How does a protein grip a surface that mixes acidic side chains with small nonpolar patches? Carboxylates need polar partners to replace the water they give up, while the nonpolar patches need a close fit. This site on the protein component of bacterial ribonuclease P poses both problems to a nanobody. All structures and binding outcomes here are computed, and none is measured.

Target sequence: MSGASRQHTYRRRHRLRLAREYAAVSRARLKKVEHPLVVQACITDQPEPRLGLSIGRRVGNAVARNALKRRLREAFRLLRHEIPEPPGGGNYDLVISARPHDLLGSGAYRERIERAIAAIHLLASRRAGEQPAE

Starting nanobody: QLQLQESGPGLVKPSETLSLTCTVSGGSIGRNIFLWGWIRQPPGKGLEWIGHISPDGEANYEPSLENRVTISVDTSKNQFSLKLSSVTAADTAVYYCARMYGEGYFDHRGQGTLVTVSS

Numbering runs sequentially along each chain, without an antibody scheme. At the start, the binder's CDR1 loop meets target Glu82, Pro84 and Glu114. Its CDR3 loop lies against the target helix around Leu122 and joins the framework in holding the target's tail. Each design is compared with the baseline, the best design so far.

## Design 1: Arg31Lys

Would Arg31Lys disrupt binding? Yes, predicted binding is far worse. In CDR1, Arg31 packs against target Glu82 and forms a salt bridge with it. Lysine keeps the charge but lacks arginine's broad hydrogen-bonding head. That may matter, although the variant cannot be placed reliably enough to tell.

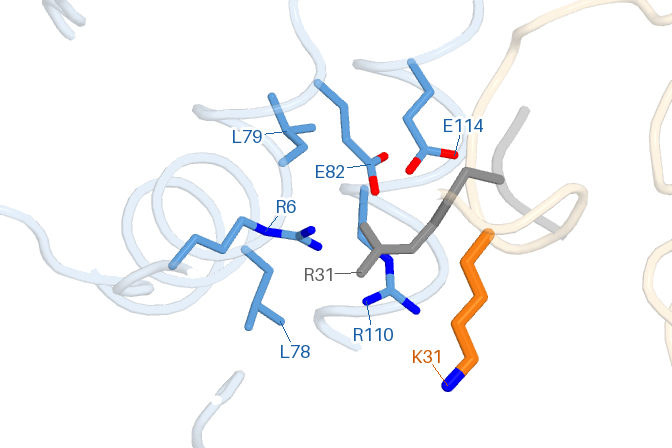
Arg31Lys is overlaid on the earlier pose near target Glu82 and Arg110, with the old side chain gray, the new one orange and target residues blue. In every panel, a dashed line is a polar contact in that particular model; the description keeps to bonds found in a majority of the models.

## Design 2: Arg31Thr

Does the Arg31Thr variant bind more tightly than the baseline? Yes, it is predicted to, and it becomes the baseline. Thr31 trades the salt bridge for a hydrogen bond to target Glu114, against which binder Asn32 now packs. The edit also removes a positive charge near target Arg110, which probably eases repulsion.

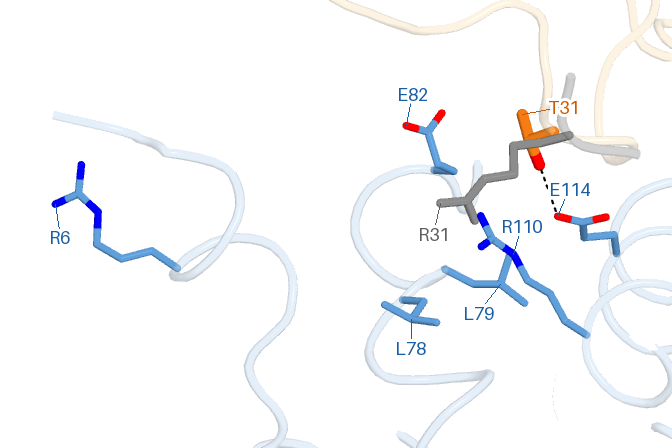
Arg31Thr is shown with target Glu82, Arg110 and Glu114.

## Design 3: Thr31Tyr, Tyr105Phe, Asp107Met

Is a variant with Thr31Tyr, Tyr105Phe and Asp107Met worse at binding? Yes, far worse in the model, with no dependable pose. It replaces the small hydroxyl side chain that bonds to target Glu114 with a bulky ring. In CDR3, it alters Tyr105, which rests on target Leu122 and Arg126, and Asp107, which grazes target Pro84. No single edit can be blamed.

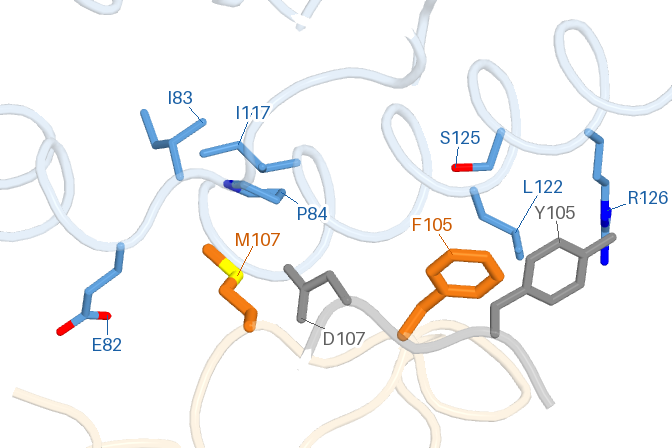
Tyr105Phe and Asp107Met are shown with target Pro84, Leu122 and Arg126.

## Design 4: Glu103Ile

Does Glu103Ile make the nanobody bind better? Yes, predicted binding goes up, and the edit joins the baseline. Glu103 in CDR3 only brushes target Pro132 and Ala133, and isoleucine brushes Pro132 alone. Such faint contacts do not explain the gain.

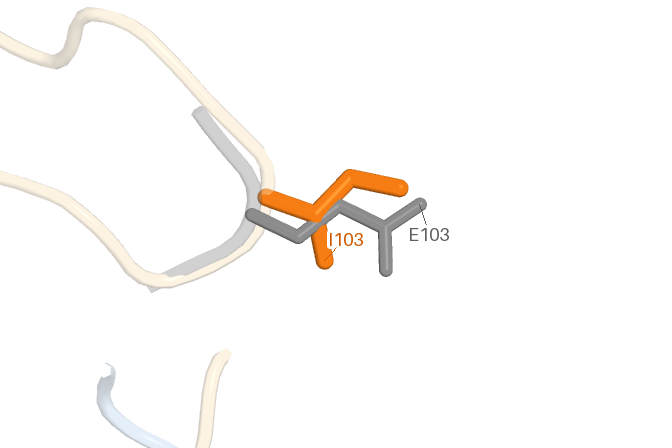
Glu103Ile is shown with no target residue close enough to draw.

## Design 5: Phe34Tyr

Does Phe34Tyr leave binding intact? No, it severely impairs predicted binding. Phe34 in CDR1 lies against target Pro84, a typical pairing of aromatic and proline rings. Tyrosine keeps the ring and adds only a hydroxyl, yet the variant finds no convincing pose, so the cause is unclear.

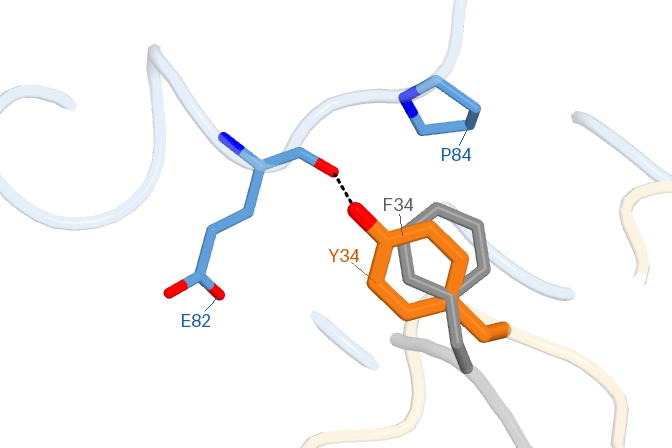
Phe34Tyr is shown beside target Glu82 and Pro84.

## Design 6: Asn32Gly

Does the Asn32Gly variant lose or gain affinity? It is predicted to lose a great deal. Asn32 in CDR1 packs against target Glu114, and glycine has no side chain to do so. The variant's placement is uncertain, so that lost contact is only a tentative explanation.

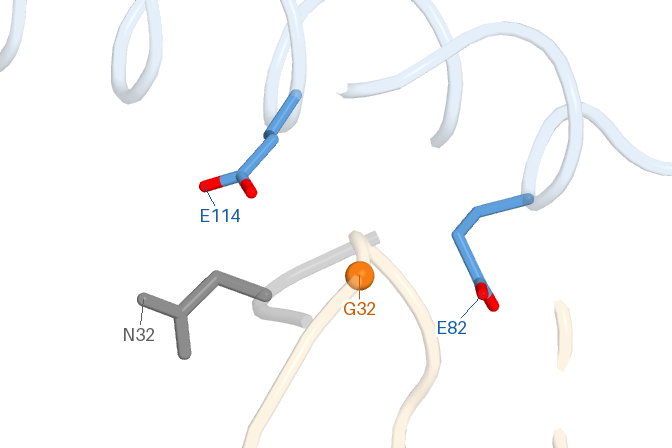
Asn32Gly is overlaid on the earlier pose near target Glu82 and Glu114.

## Design 7: Gly104Asn

Would Gly104Asn disrupt binding? Yes, modelled binding is badly disrupted, and no clear pose emerges. Gly104 in CDR3 makes a backbone-to-backbone hydrogen bond with target Ala133. A side chain here may crowd that close approach or disfavor the loop shape it needs.

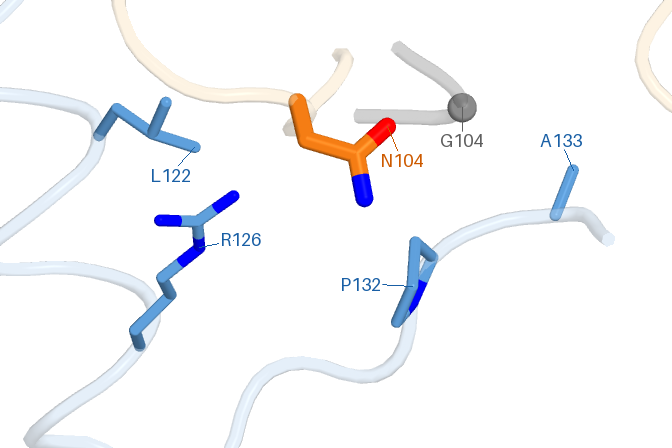
Gly104Asn is overlaid on the earlier pose near target Pro132 and Ala133.

## Design 8: Phe34Tyr, Glu58Lys, Ile103Glu

With Phe34Tyr, Glu58Lys and Ile103Glu, does the nanobody bind more tightly than the baseline? Yes, predicted binding is tighter, and all three edits carry forward. Tyr34 keeps the packing on target Pro84 and adds a hydrogen bond to the backbone of target Glu82, while binder Asn32 gains one to target Glu114. Lys58 in CDR2, like the glutamate before it, makes no lasting contact, and the restored Glu103 only skims the target's tail.

The new bonds plausibly help, but Phe34Tyr alone fares badly in design 5. Its effect seems to depend on binder position 58, 103 or both.

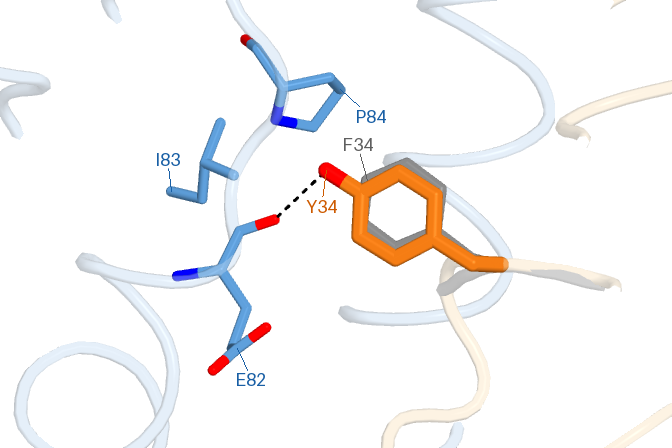
Phe34Tyr is shown with target Glu82, Ile83 and Pro84.

## Design 9: Tyr34Phe, Met100Glu, Gly104Pro

Is a variant with Tyr34Phe, Met100Glu and Gly104Pro worse than the baseline? Yes, it is computed to be far worse, with no trustworthy pose. Phe34 lacks the hydroxyl for bonding to target Glu82, and Glu100 adds charge at a CDR3 position that had no steady contact. Pro104 restricts the backbone and removes its amide hydrogen, possibly upsetting the pairing with target Ala133. Any of these could contribute.

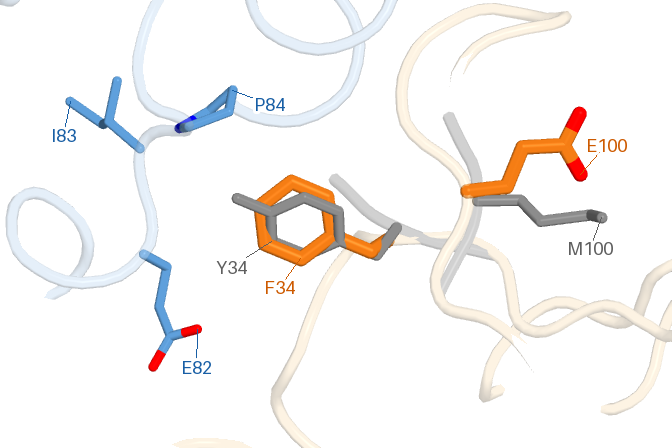
Tyr34Phe and Met100Glu are overlaid on the earlier pose near target Glu82 and Pro84.

## Design 10: Asn32Asp

Does Asn32Asp improve binding? No, predicted binding is much weaker, and the pose is unresolved. Binder Asn32 now both packs against target Glu114 and hydrogen-bonds to it. Aspartate has a similar shape, but it swaps a donor for a negative charge that probably repels the glutamate.

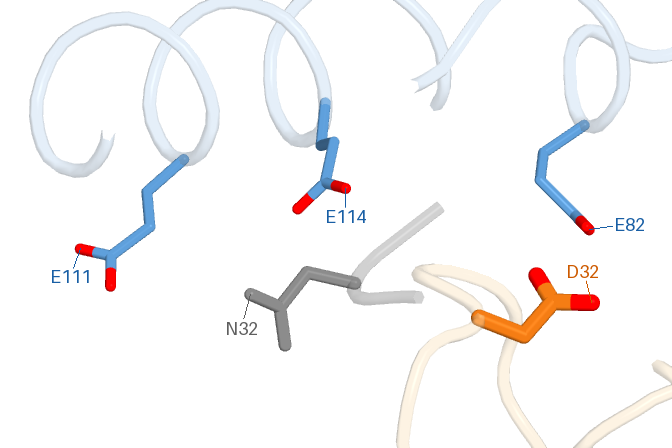
Asn32Asp is overlaid on the earlier pose near target Glu82, Glu111 and Glu114.

## Design 11: Asn32Gly

Does Asn32Gly leave binding intact on this baseline? Yes, predicted binding is essentially untouched, and the baseline keeps Asn32. Gly32 hydrogen-bonds to target Glu114 through its backbone, which may make up for the missing side chain. The contrast with design 6 suggests that this tolerance depends on the rest of the binder.

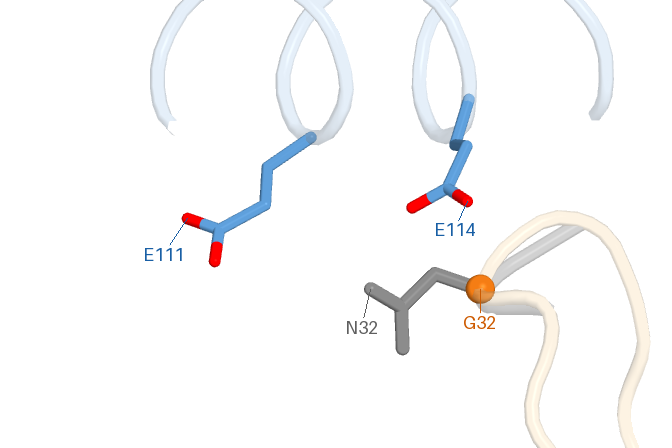
Asn32Gly is shown with target Glu111 and Glu114.

## Design 12: Tyr34Ala, Tyr101Arg, Tyr105Phe

Do Tyr34Ala, Tyr101Arg and Tyr105Phe together lower or raise affinity? Predicted affinity falls sharply, leaving no reliable pose. In the baseline, binder Tyr34 covers target Pro84. Tyr101 in CDR3 lies against target His121, Leu122 and Ser125 and hydrogen-bonds to Ser125 and Glu130, while binder Tyr105 bonds to target Arg126. Two rings and three hydroxyls disappear at once, so their separate costs are unknown.

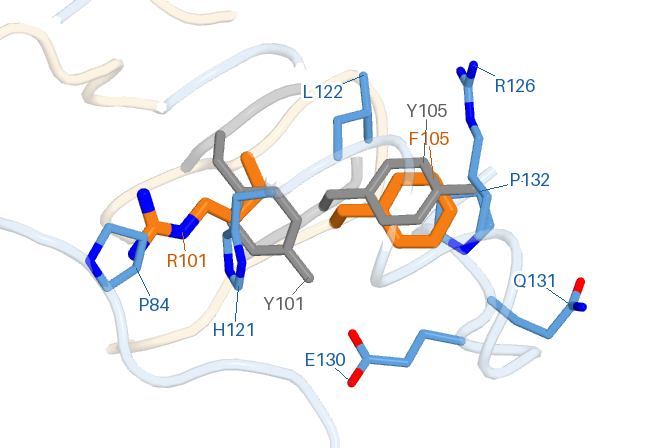
Tyr101Arg and Tyr105Phe are overlaid on the earlier pose near target His121, Leu122, Arg126 and Glu130.

## Design 13: Ile33Tyr, Tyr101His, Gly102Ile

Would Ile33Tyr, Tyr101His and Gly102Ile disrupt binding? Yes, severely, according to the model, which cannot settle on a pose. Ile33 in CDR1 fits against target Glu82, Glu114 and Ile117, and Gly102 in CDR3 just reaches target Leu122. Larger residues may crowd either spot, and histidine may be too short for the bonds that binder Tyr101 makes.

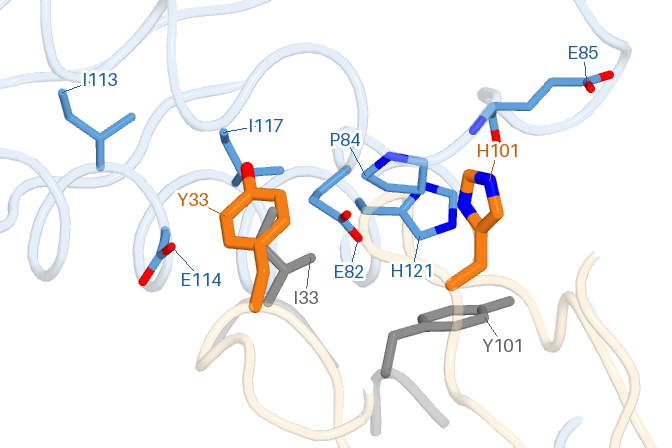
Tyr101His and Ile33Tyr are overlaid on the earlier pose near target Glu82, Ile117 and His121.

## Design 14: Gly30Ser, Asp56Ser, Glu103Arg

Does a variant with Gly30Ser, Asp56Ser and Glu103Arg bind more tightly? No, it is expected to bind far more weakly, and its placement is uncertain. Gly30 in CDR1 and Asp56 in CDR2 have no consistent target contact, and binder Glu103 has very little. The contacts do not account for this loss.

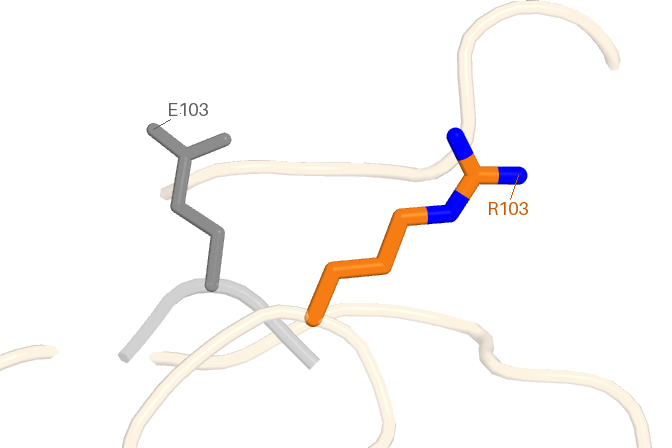
Glu103Arg is shown with no target residue near enough to draw.

## Design 15: Thr31Arg, Asn32Val, Tyr34Phe

Is binding worse with Thr31Arg, Asn32Val and Tyr34Phe? Yes, it is predicted to be far worse. Arg31 sits near the like charge of target Arg110 without regaining its salt bridge. Val32 hardly reaches target Glu114, and Phe34 keeps only the packing on target Pro84. The loss of three CDR1 hydrogen bonds likely outweighs new packing between binder Tyr105 and target Ser125.

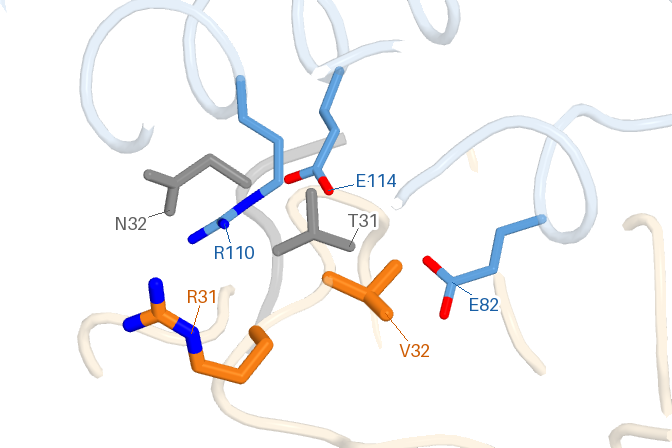
Thr31Arg and Asn32Val are shown near target Glu82, Arg110 and Glu114, with the old binder overlaid on the new pose.

## Design 16: Thr31Gln

Does Thr31Gln make the nanobody bind better? No, computed binding is far worse, with no well-defined pose. Thr31 nestles against target Glu82 while bonding to target Glu114. Glutamine can also donate hydrogen bonds, but its longer reach may not suit that geometry.

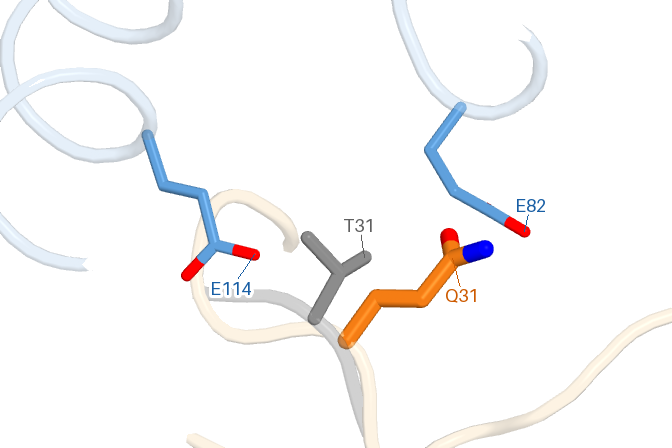
Thr31Gln is overlaid on the earlier pose near target Glu82 and Glu114.

## What the target wants

The best overall is design 8, which is predicted to bind far better than the start and differs from it by Arg31Thr, Phe34Tyr and Glu58Lys.

Its sequence: QLQLQESGPGLVKPSETLSLTCTVSGGSIGTNIYLWGWIRQPPGKGLEWIGHISPDGKANYEPSLENRVTISVDTSKNQFSLKLSSVTAADTAVYYCARMYGEGYFDHRGQGTLVTVSS

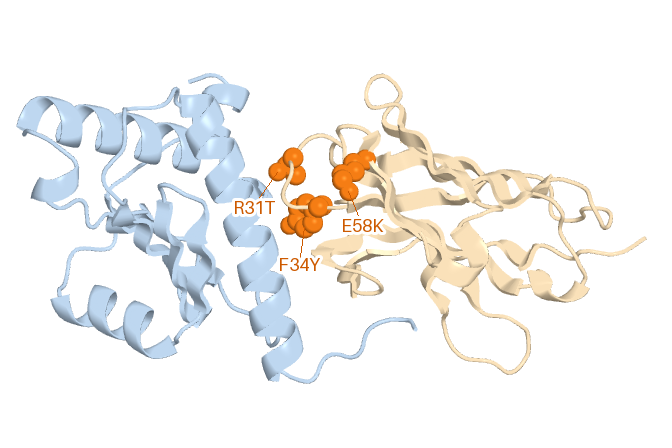
The whole final complex is shown with the target pale blue, the binder pale orange and the side chains that differ from the start as orange spheres.

In CDR1, the predictions favor compact, neutral hydrogen-bond donors facing target Glu114: threonine at binder position 31 and asparagine at 32, where glycine is tolerated in only one of two settings. Beside them, binder Ile33 supplies nonpolar packing, and position 34 lays an aromatic ring on target Pro84. Tyrosine is favored there in the company of binder Lys58 and Glu103.

In CDR3, the favored designs keep Tyr101 and Tyr105, which combine packing with hydrogen bonds around target Leu122, although neither is edited alone. Binder Gly104 pairs with the backbone of target Ala133, while framework Leu47 and Trp49, which are never varied, pack against the same residue.

The predictions argue against long or bulky side chains at binder position 31, a negative charge at 32 and replacing the glycine at 104. They also favor judging each edit in context, since the same change can fare very differently on another baseline.